# Mutating a minibinder against a colicin D immunity domain protein

The starting design was an 82-residue, three-helix minibinder, modelled against a helical face of a Colicin D immunity protein domain-containing protein from a Bacillota bacterium. Nothing was measured in the lab: the structures and the effect of every mutation were computed predictions.

Target: MSNREEILNLFRKILSSLLCISMETSDKHLKEKSLKYINEFENEYKSYYNLKKYFISNISEIVDFCNECYEDKDVFDYAEDVEYGLRELVNLSNKKGNN

Starting design: MKKKEYEKALQEFIEELKKLFKKIFRNNSPKPNKAIVEEIKKKIKEPADKFIEKMGGSEKAAKVAKEIVKLAFKVLEILLKL

Co-folded model of the target and the binder:
Amino acid sequence: MSNREEILNLFRKILSSLLCISMETSDKHLKEKSLKYINEFENEYKSYYNLKKYFISNISEIVDFCNECYEDKDVFDYAEDVEYGLRELVNLSNKKGNN
Amino acid sequence: MKKKEYEKALQEFIEELKKLFKKIFRNNSPKPNKAIVEEIKKKIKEPADKFIEKMGGSEKAAKVAKEIVKLAFKVLEILLKL
């Protein structure tokens, strides 16, 4: 599997997990933030480069959101998937040549 | 409309949506194919209609259901096109 395909799979997992957070949480703040990130995802997804840049540029904010989610057991697992996806995105993005 | 009844009906609707989405989220490759996306879009209508019916056809329930369905369809299309 190419580095690009691995990163695309991370994006799919992140988006799916954000949707699950937005549907499961009873916390209005967490719901609003997850919806915000889904909307921003929608604005960027048509360009692989733009979507990657979006997540790398916002990684600290989105990890902070994941940490807020860890207090809500209904969404804890989804937030773990989001944070893992972000950290792997950075790892894969820092690799030069993966052939 | 009683808050407890609304919250229960809404939670039941959300649980039905999650069941439908599990086909996408199950394995190592979360990319849905077009057939799965179209199946999920068709199957969402029944839980949404049931939620609205449980709430007596209220305009509020219809609006909430429409917003949830719209969000679900948006995410499905993005997952398909990534």

Binder helix 3 laid L71, V75, I78 and L79, followed by the terminal L82, along a largely hydrophobic strip of the target running from L35 and L19 through L15 to F11, F41 and Y45. Beside it, binder K74 formed a salt bridge with target E42. From helix 1, I14, K18 and F21 met target M23, E24 and L19, respectively. The following binder loop placed F25 on target S16 and C20, and K31 near the similarly charged target R12. Each variant was built on, and compared with, the best design so far, the incumbent.

1. I78Y replaced a helix 3 isoleucine nestled among target L15, F41, E42 and Y45. Predicted affinity was far lower. The tyrosine hydrogen-bonded to E42 but lost Y45, and binder F25 left target C20. The ring was probably too bulky to sit as isoleucine had.

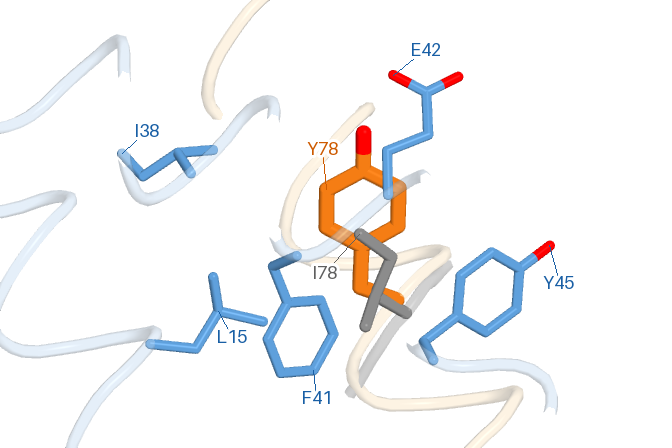
I78Y, with the old side chain in gray, the new one in orange, and target L15, I38, F41, E42 and Y45 in blue. The close-ups each come from a single predicted structure, whose polar contacts are dashed; some don't hold up in repeat predictions, and the text doesn't count them.

2. L79Q changed the next residue, which lay against target R12 and L15. The variant ranked about level with the incumbent and was not kept. Glutamine preserved that packing and hydrogen-bonded to the R12 backbone, perhaps offsetting the cost of a polar group there.

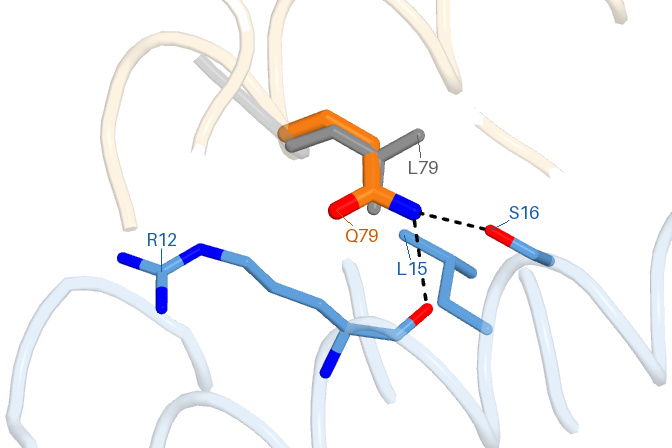
L79Q beside target R12, L15 and S16.

3. S29H altered a loop serine that only grazed target N9. It ranked higher and became the incumbent. Histidine lay against target R12 and K13, although binder F25 lost target C20. The larger side chain apparently spanned a gap that serine could not.

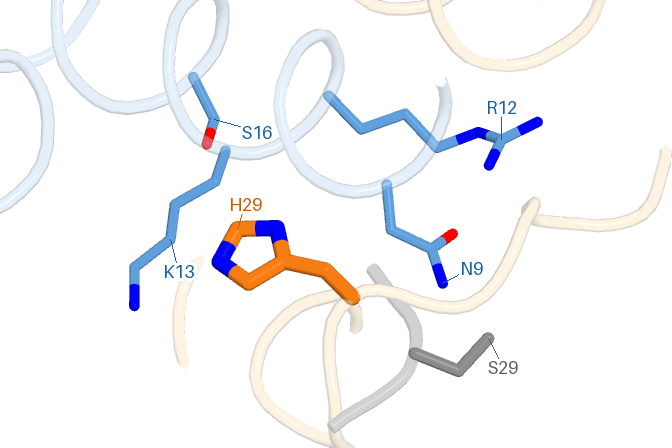
S29H with target N9, R12, K13 and S16.

4. L82W enlarged the terminal leucine, which touched target F11, R12, F41 and Y45 and made a backbone hydrogen bond to R12. It scored far below the incumbent. The complex could not be modelled reliably, so overfilling of this pocket remained only a plausible explanation.

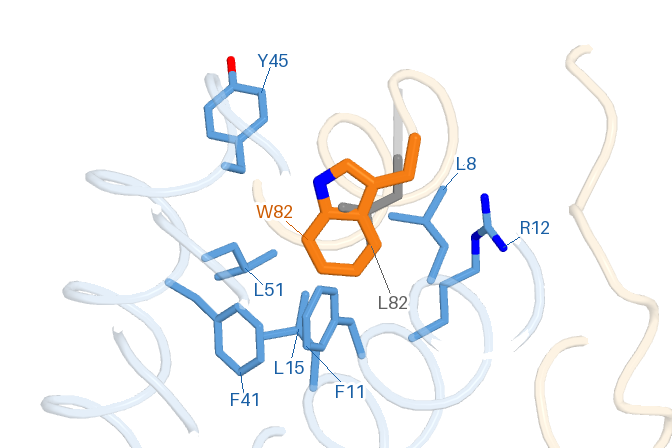
L82W with target L8, F11, R12, L15, F41, Y45 and L51.

5. K31E reversed the charge of the loop lysine resting on target R12. Predicted affinity was much lower. Glutamate might have paired with the arginine, but it made no stable target contact, and binder H29 lost target K13. The long lysine side chain may have helped seat the loop despite its charge.

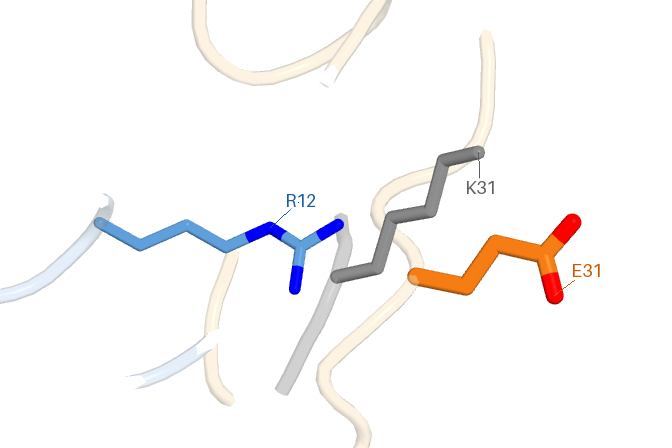
K31E and target R12.

6. K22Y and L82Y came together, the first at a helix 1 residue brushing target Y78, the second in the pocket of target F11, R12, F41 and Y45. The pair ranked far lower, with no trustworthy binding arrangement. That echoed L82W, though the two mutations' effects could not be separated.

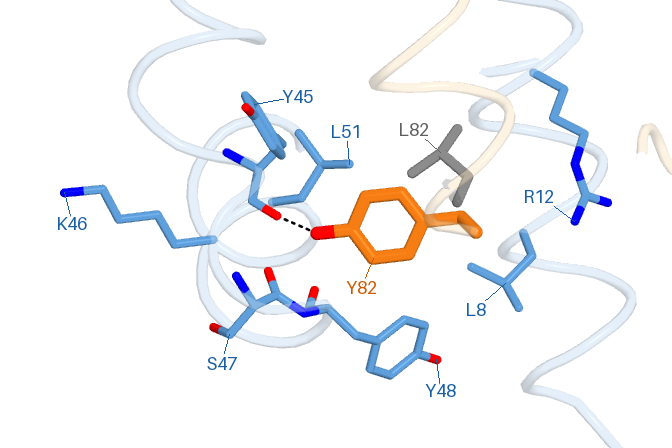
L82Y with target L8, R12, Y45, K46, S47, Y48 and L51.

7. K74Y replaced the helix 3 lysine that formed a salt bridge with target E42 and a hydrogen bond with target N39. This variant scored far below the incumbent. Tyrosine still bonded to N39 and leaned on target I38 and E42, suggesting that packing could not substitute for the charge pair.

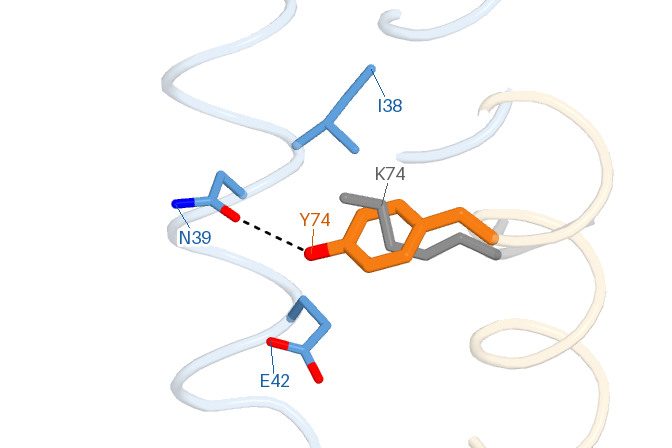
K74Y beside target I38, N39 and E42.

8. K74E put an acid in place of that same partner of target E42 and N39. It ranked lower. The salt bridge gave way to neighbouring negative charges, and binder L82 lost target F41. Both mutations at 74 pointed to a preference for positive charge, though the contacts did not explain why tyrosine fared worse.

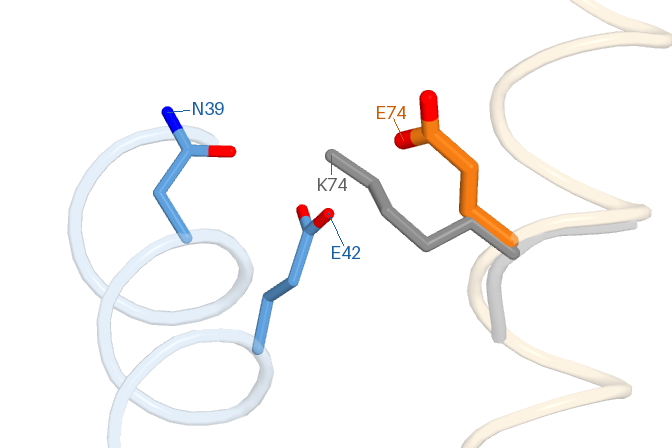
K74E with target N39 and E42.

9. I78F returned to the isoleucine among target L15, F41, E42 and Y45. Predicted affinity was far lower. Phenylalanine lost F41, and binder L82 lost Y45. Since rings with and without a hydroxyl both fared badly, size or shape was the likely problem.

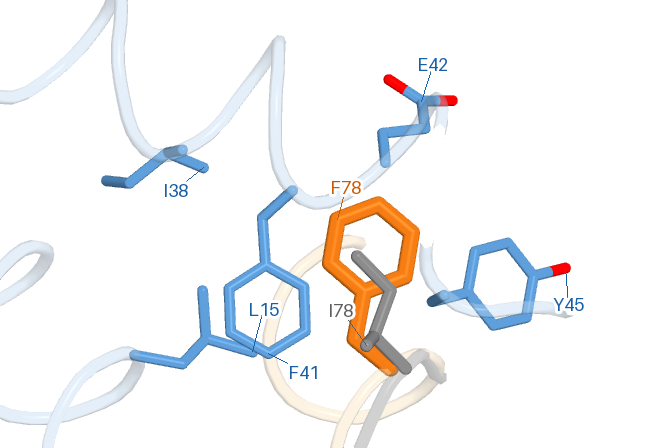
I78F among target L15, I38, F41, E42 and Y45.

10. L79M and K81D changed the end of helix 3, where leucine touched target R12 and L15 and lysine touched target Y45. The pair scored above the incumbent, and both were carried forward with S29H. Methionine added target S16, while aspartate stayed on Y45. Binder H29 gained a hydrogen bond to S16 and a backbone one to R12, as binder L82 lost its own to R12. A better-seated loop may have explained the gain, but neither mutation was tried alone.

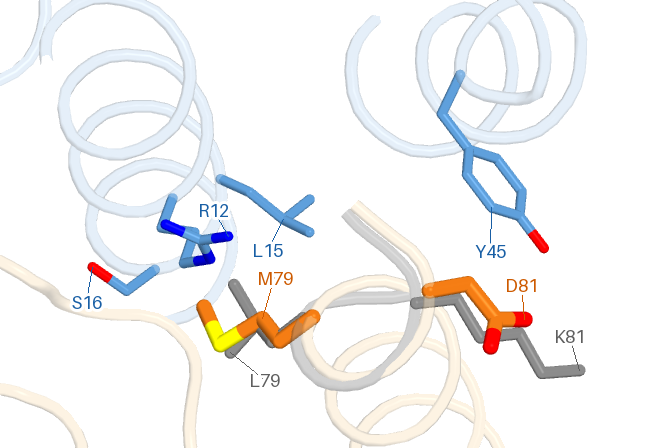
L79M and K81D with target R12, L15, S16 and Y45.

11. H29N and P30G replaced the loop histidine engaging target R12, K13 and S16, and a proline skimming target N9 and R12. The variant ranked lower. Asparagine only brushed target M1 and N9, and glycine hardly reached R12. Binder N28 lost its backbone hydrogen bond to N9, while M79 and D81 left target L15 and Y45, respectively. Losing the ring, loosening the backbone, or both could have been responsible.

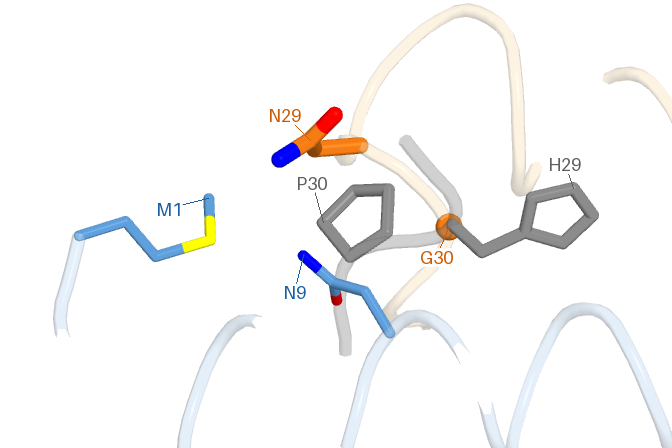
H29N and P30G near target M1 and N9, with the old binder superimposed on the new pose.

12. I14Y changed the helix 1 isoleucine lying on target M23. Predicted affinity was much lower. Tyrosine found no lasting contact and the binder shifted, losing hydrogen bonds from its Q11, K18 and H29 to target E24, Y78 and R12, respectively. The compact isoleucine had probably helped hold helix 1 in register.

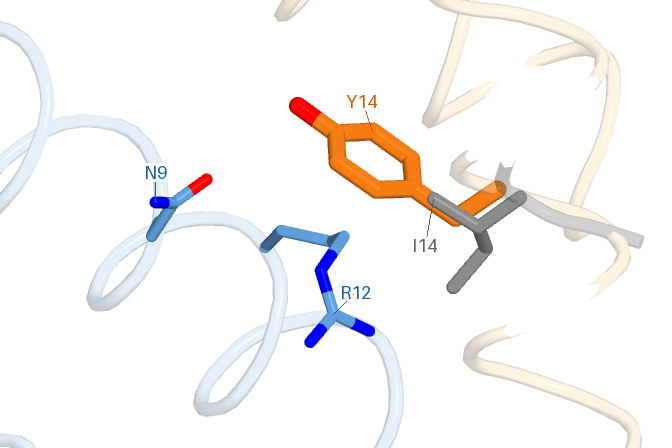
I14Y with target N9 and R12, the old binder overlaid on the new pose.

13. L71N put a polar residue where helix 3 met target L19, L35 and I38. The ranking was essentially unchanged, and the incumbent stayed. Asparagine retained only L35, suggesting that packing at this end of the strip contributed little.

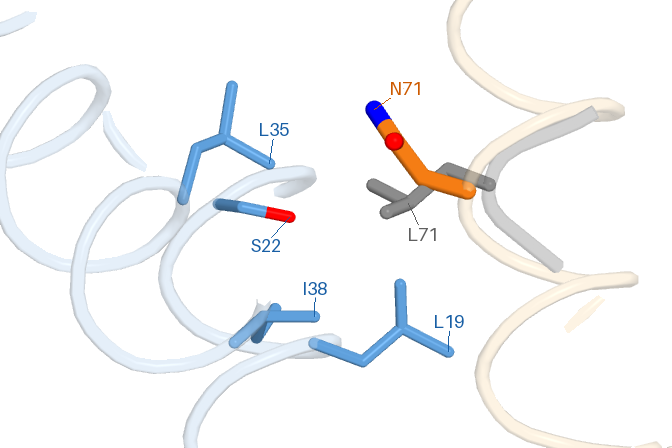
L71N with target L19, S22, L35 and I38.

14. K50R in helix 2 and A72V in helix 3 changed residues without persistent target contacts. The pair scored about the same as the incumbent and was not retained. Arginine stayed clear of the target and valine just reached target M23, consistent with a largely undisturbed interface.

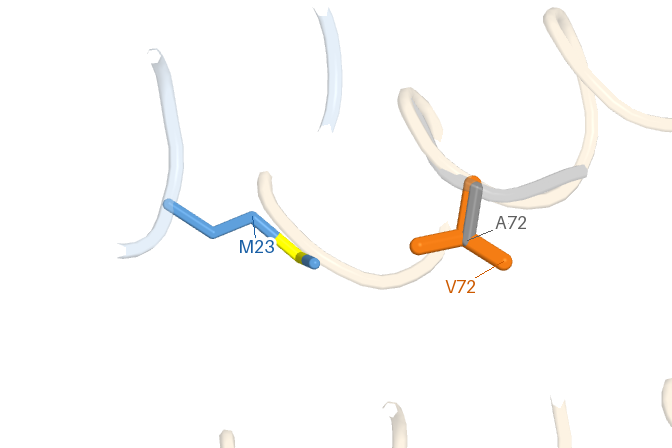
A72V near target M23.

15. P32L replaced a loop proline in only glancing contact with target R12. It ranked far lower. Leucine made no stable contact, and although binder L17 gained target M23, the loop suffered: N28 and H29 lost their backbone hydrogen bonds to target N9 and R12, and H29 left target K13. Proline's rigidity had probably shaped the loop for its neighbours.

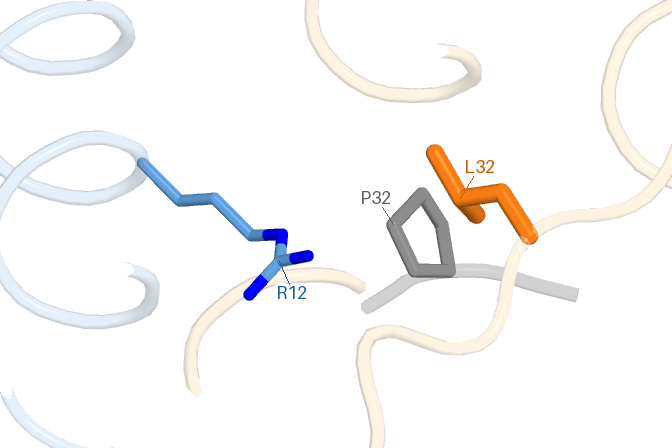
P32L and target R12.

16. H29N, now alone, exchanged the histidine that met target R12, K13 and S16. Predicted affinity was lower. Asparagine did not engage the target, and binder N28 lost its bond to target N9. Binder P30 settled on N9 and L82 regained its backbone bond to R12, evidently without compensating. Replacing histidine was thus costly even with P30 intact.

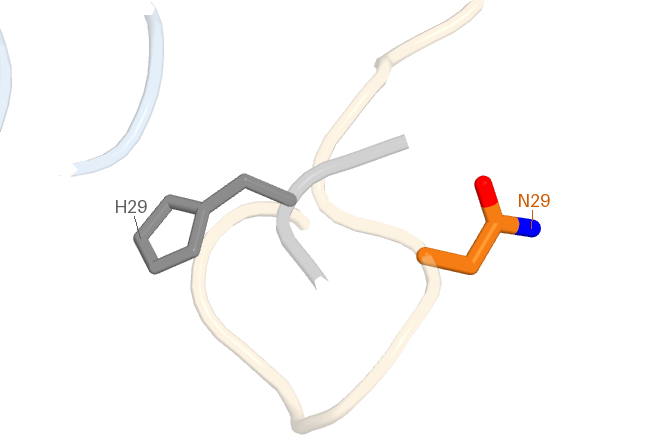
H29N, with the old binder superimposed on the new pose and no target residue near enough to draw.

17. Q11W replaced a helix 1 glutamine that hydrogen-bonded to target E24. The variant scored far below the incumbent. Tryptophan found no stable partner, and binder N28 and H29 lost their backbone bonds to target N9 and R12. Losing the polar contact may have unsettled the binder, though the link to the distant loop was unclear.

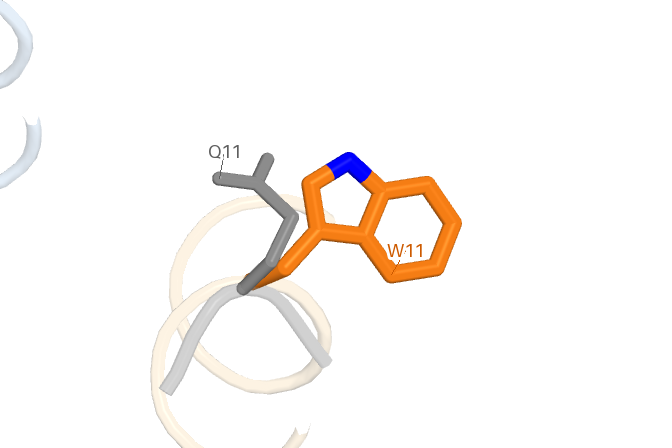
Q11W, with the old binder overlaid on the new pose and no target residue within drawing range.

18. F25Y and I78V altered the loop phenylalanine on target S16 and the isoleucine among target L15, F41, E42 and Y45. Together they ranked far lower. Tyrosine only skimmed target K13 and S16, valine lost E42, and binder Q11 and K18 lost their hydrogen bonds to target E24 and Y78. Either the added hydroxyl or the shorter side chain could have spoiled the fit.

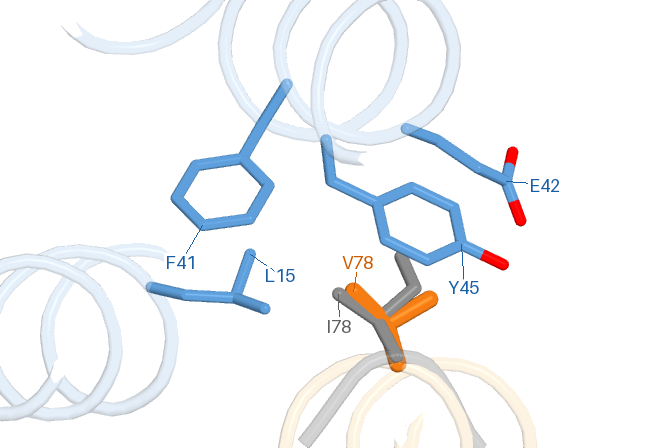
I78V among target L15, F41, E42 and Y45.

19. H29N and D49N changed the histidine on target R12, K13 and S16 and a helix 2 aspartate with no regular target contact. Predicted affinity was lower. Binder N49 remained unengaged, N29 merely grazed target M1 and N9, and N28 again lost its bond to N9. Binder P30 gained packing on N9, and M79 a backbone bond to R12. The resemblance to H29N alone suggested that losing histidine was the main cause.

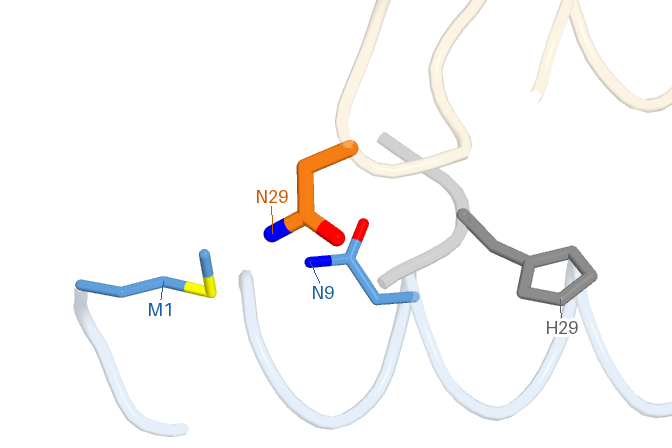
H29N near target M1 and N9, with the old binder superimposed on the new pose.

The best design overall was variant 10, carrying S29H, L79M and K81D. It ranked higher than the start, and its interface was predicted with confidence.

Final design: MKKKEYEKALQEFIEELKKLFKKIFRNNHPKPNKAIVEEIKKKIKEPADKFIEKMGGSEKAAKVAKEIVKLAFKVLEIMLDL

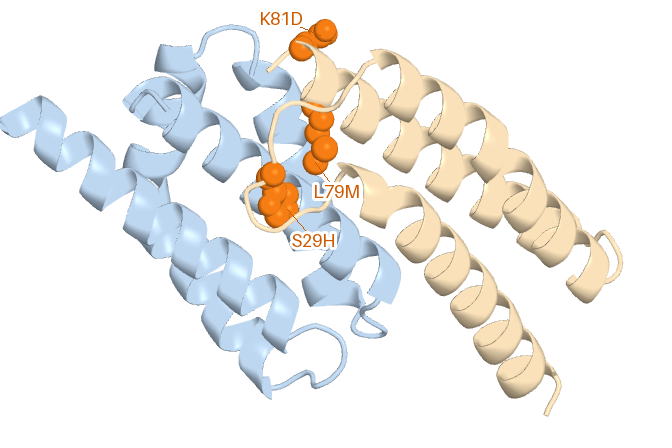
The final complex, with the target in pale blue, the binder in pale orange and side chains that differ from the start as orange spheres.

The predictions favored a binder that laid aliphatic side chains along the target's hydrophobic strip, especially isoleucine at 78 and leucine at 82, with lysine at 74 opposite target E42. Binder V75 and F21 covered target L19 but were never varied. Positions 71 and 79 tolerated polar amides, and M79 with D81 helped as a pair. In the loop, the predictions preferred histidine at 29 against target R12, K13 and S16, supported by lysine at 31 and proline at 32. On helix 1, they favored a compact hydrophobic residue at 14 on target M23 and glutamine at 11 bonding to target E24. The changes to avoid were aromatic rings at binder positions 11, 14, 74, 78 and 82, glutamate at 31 or 74, asparagine at 29, and loss of the proline at 32.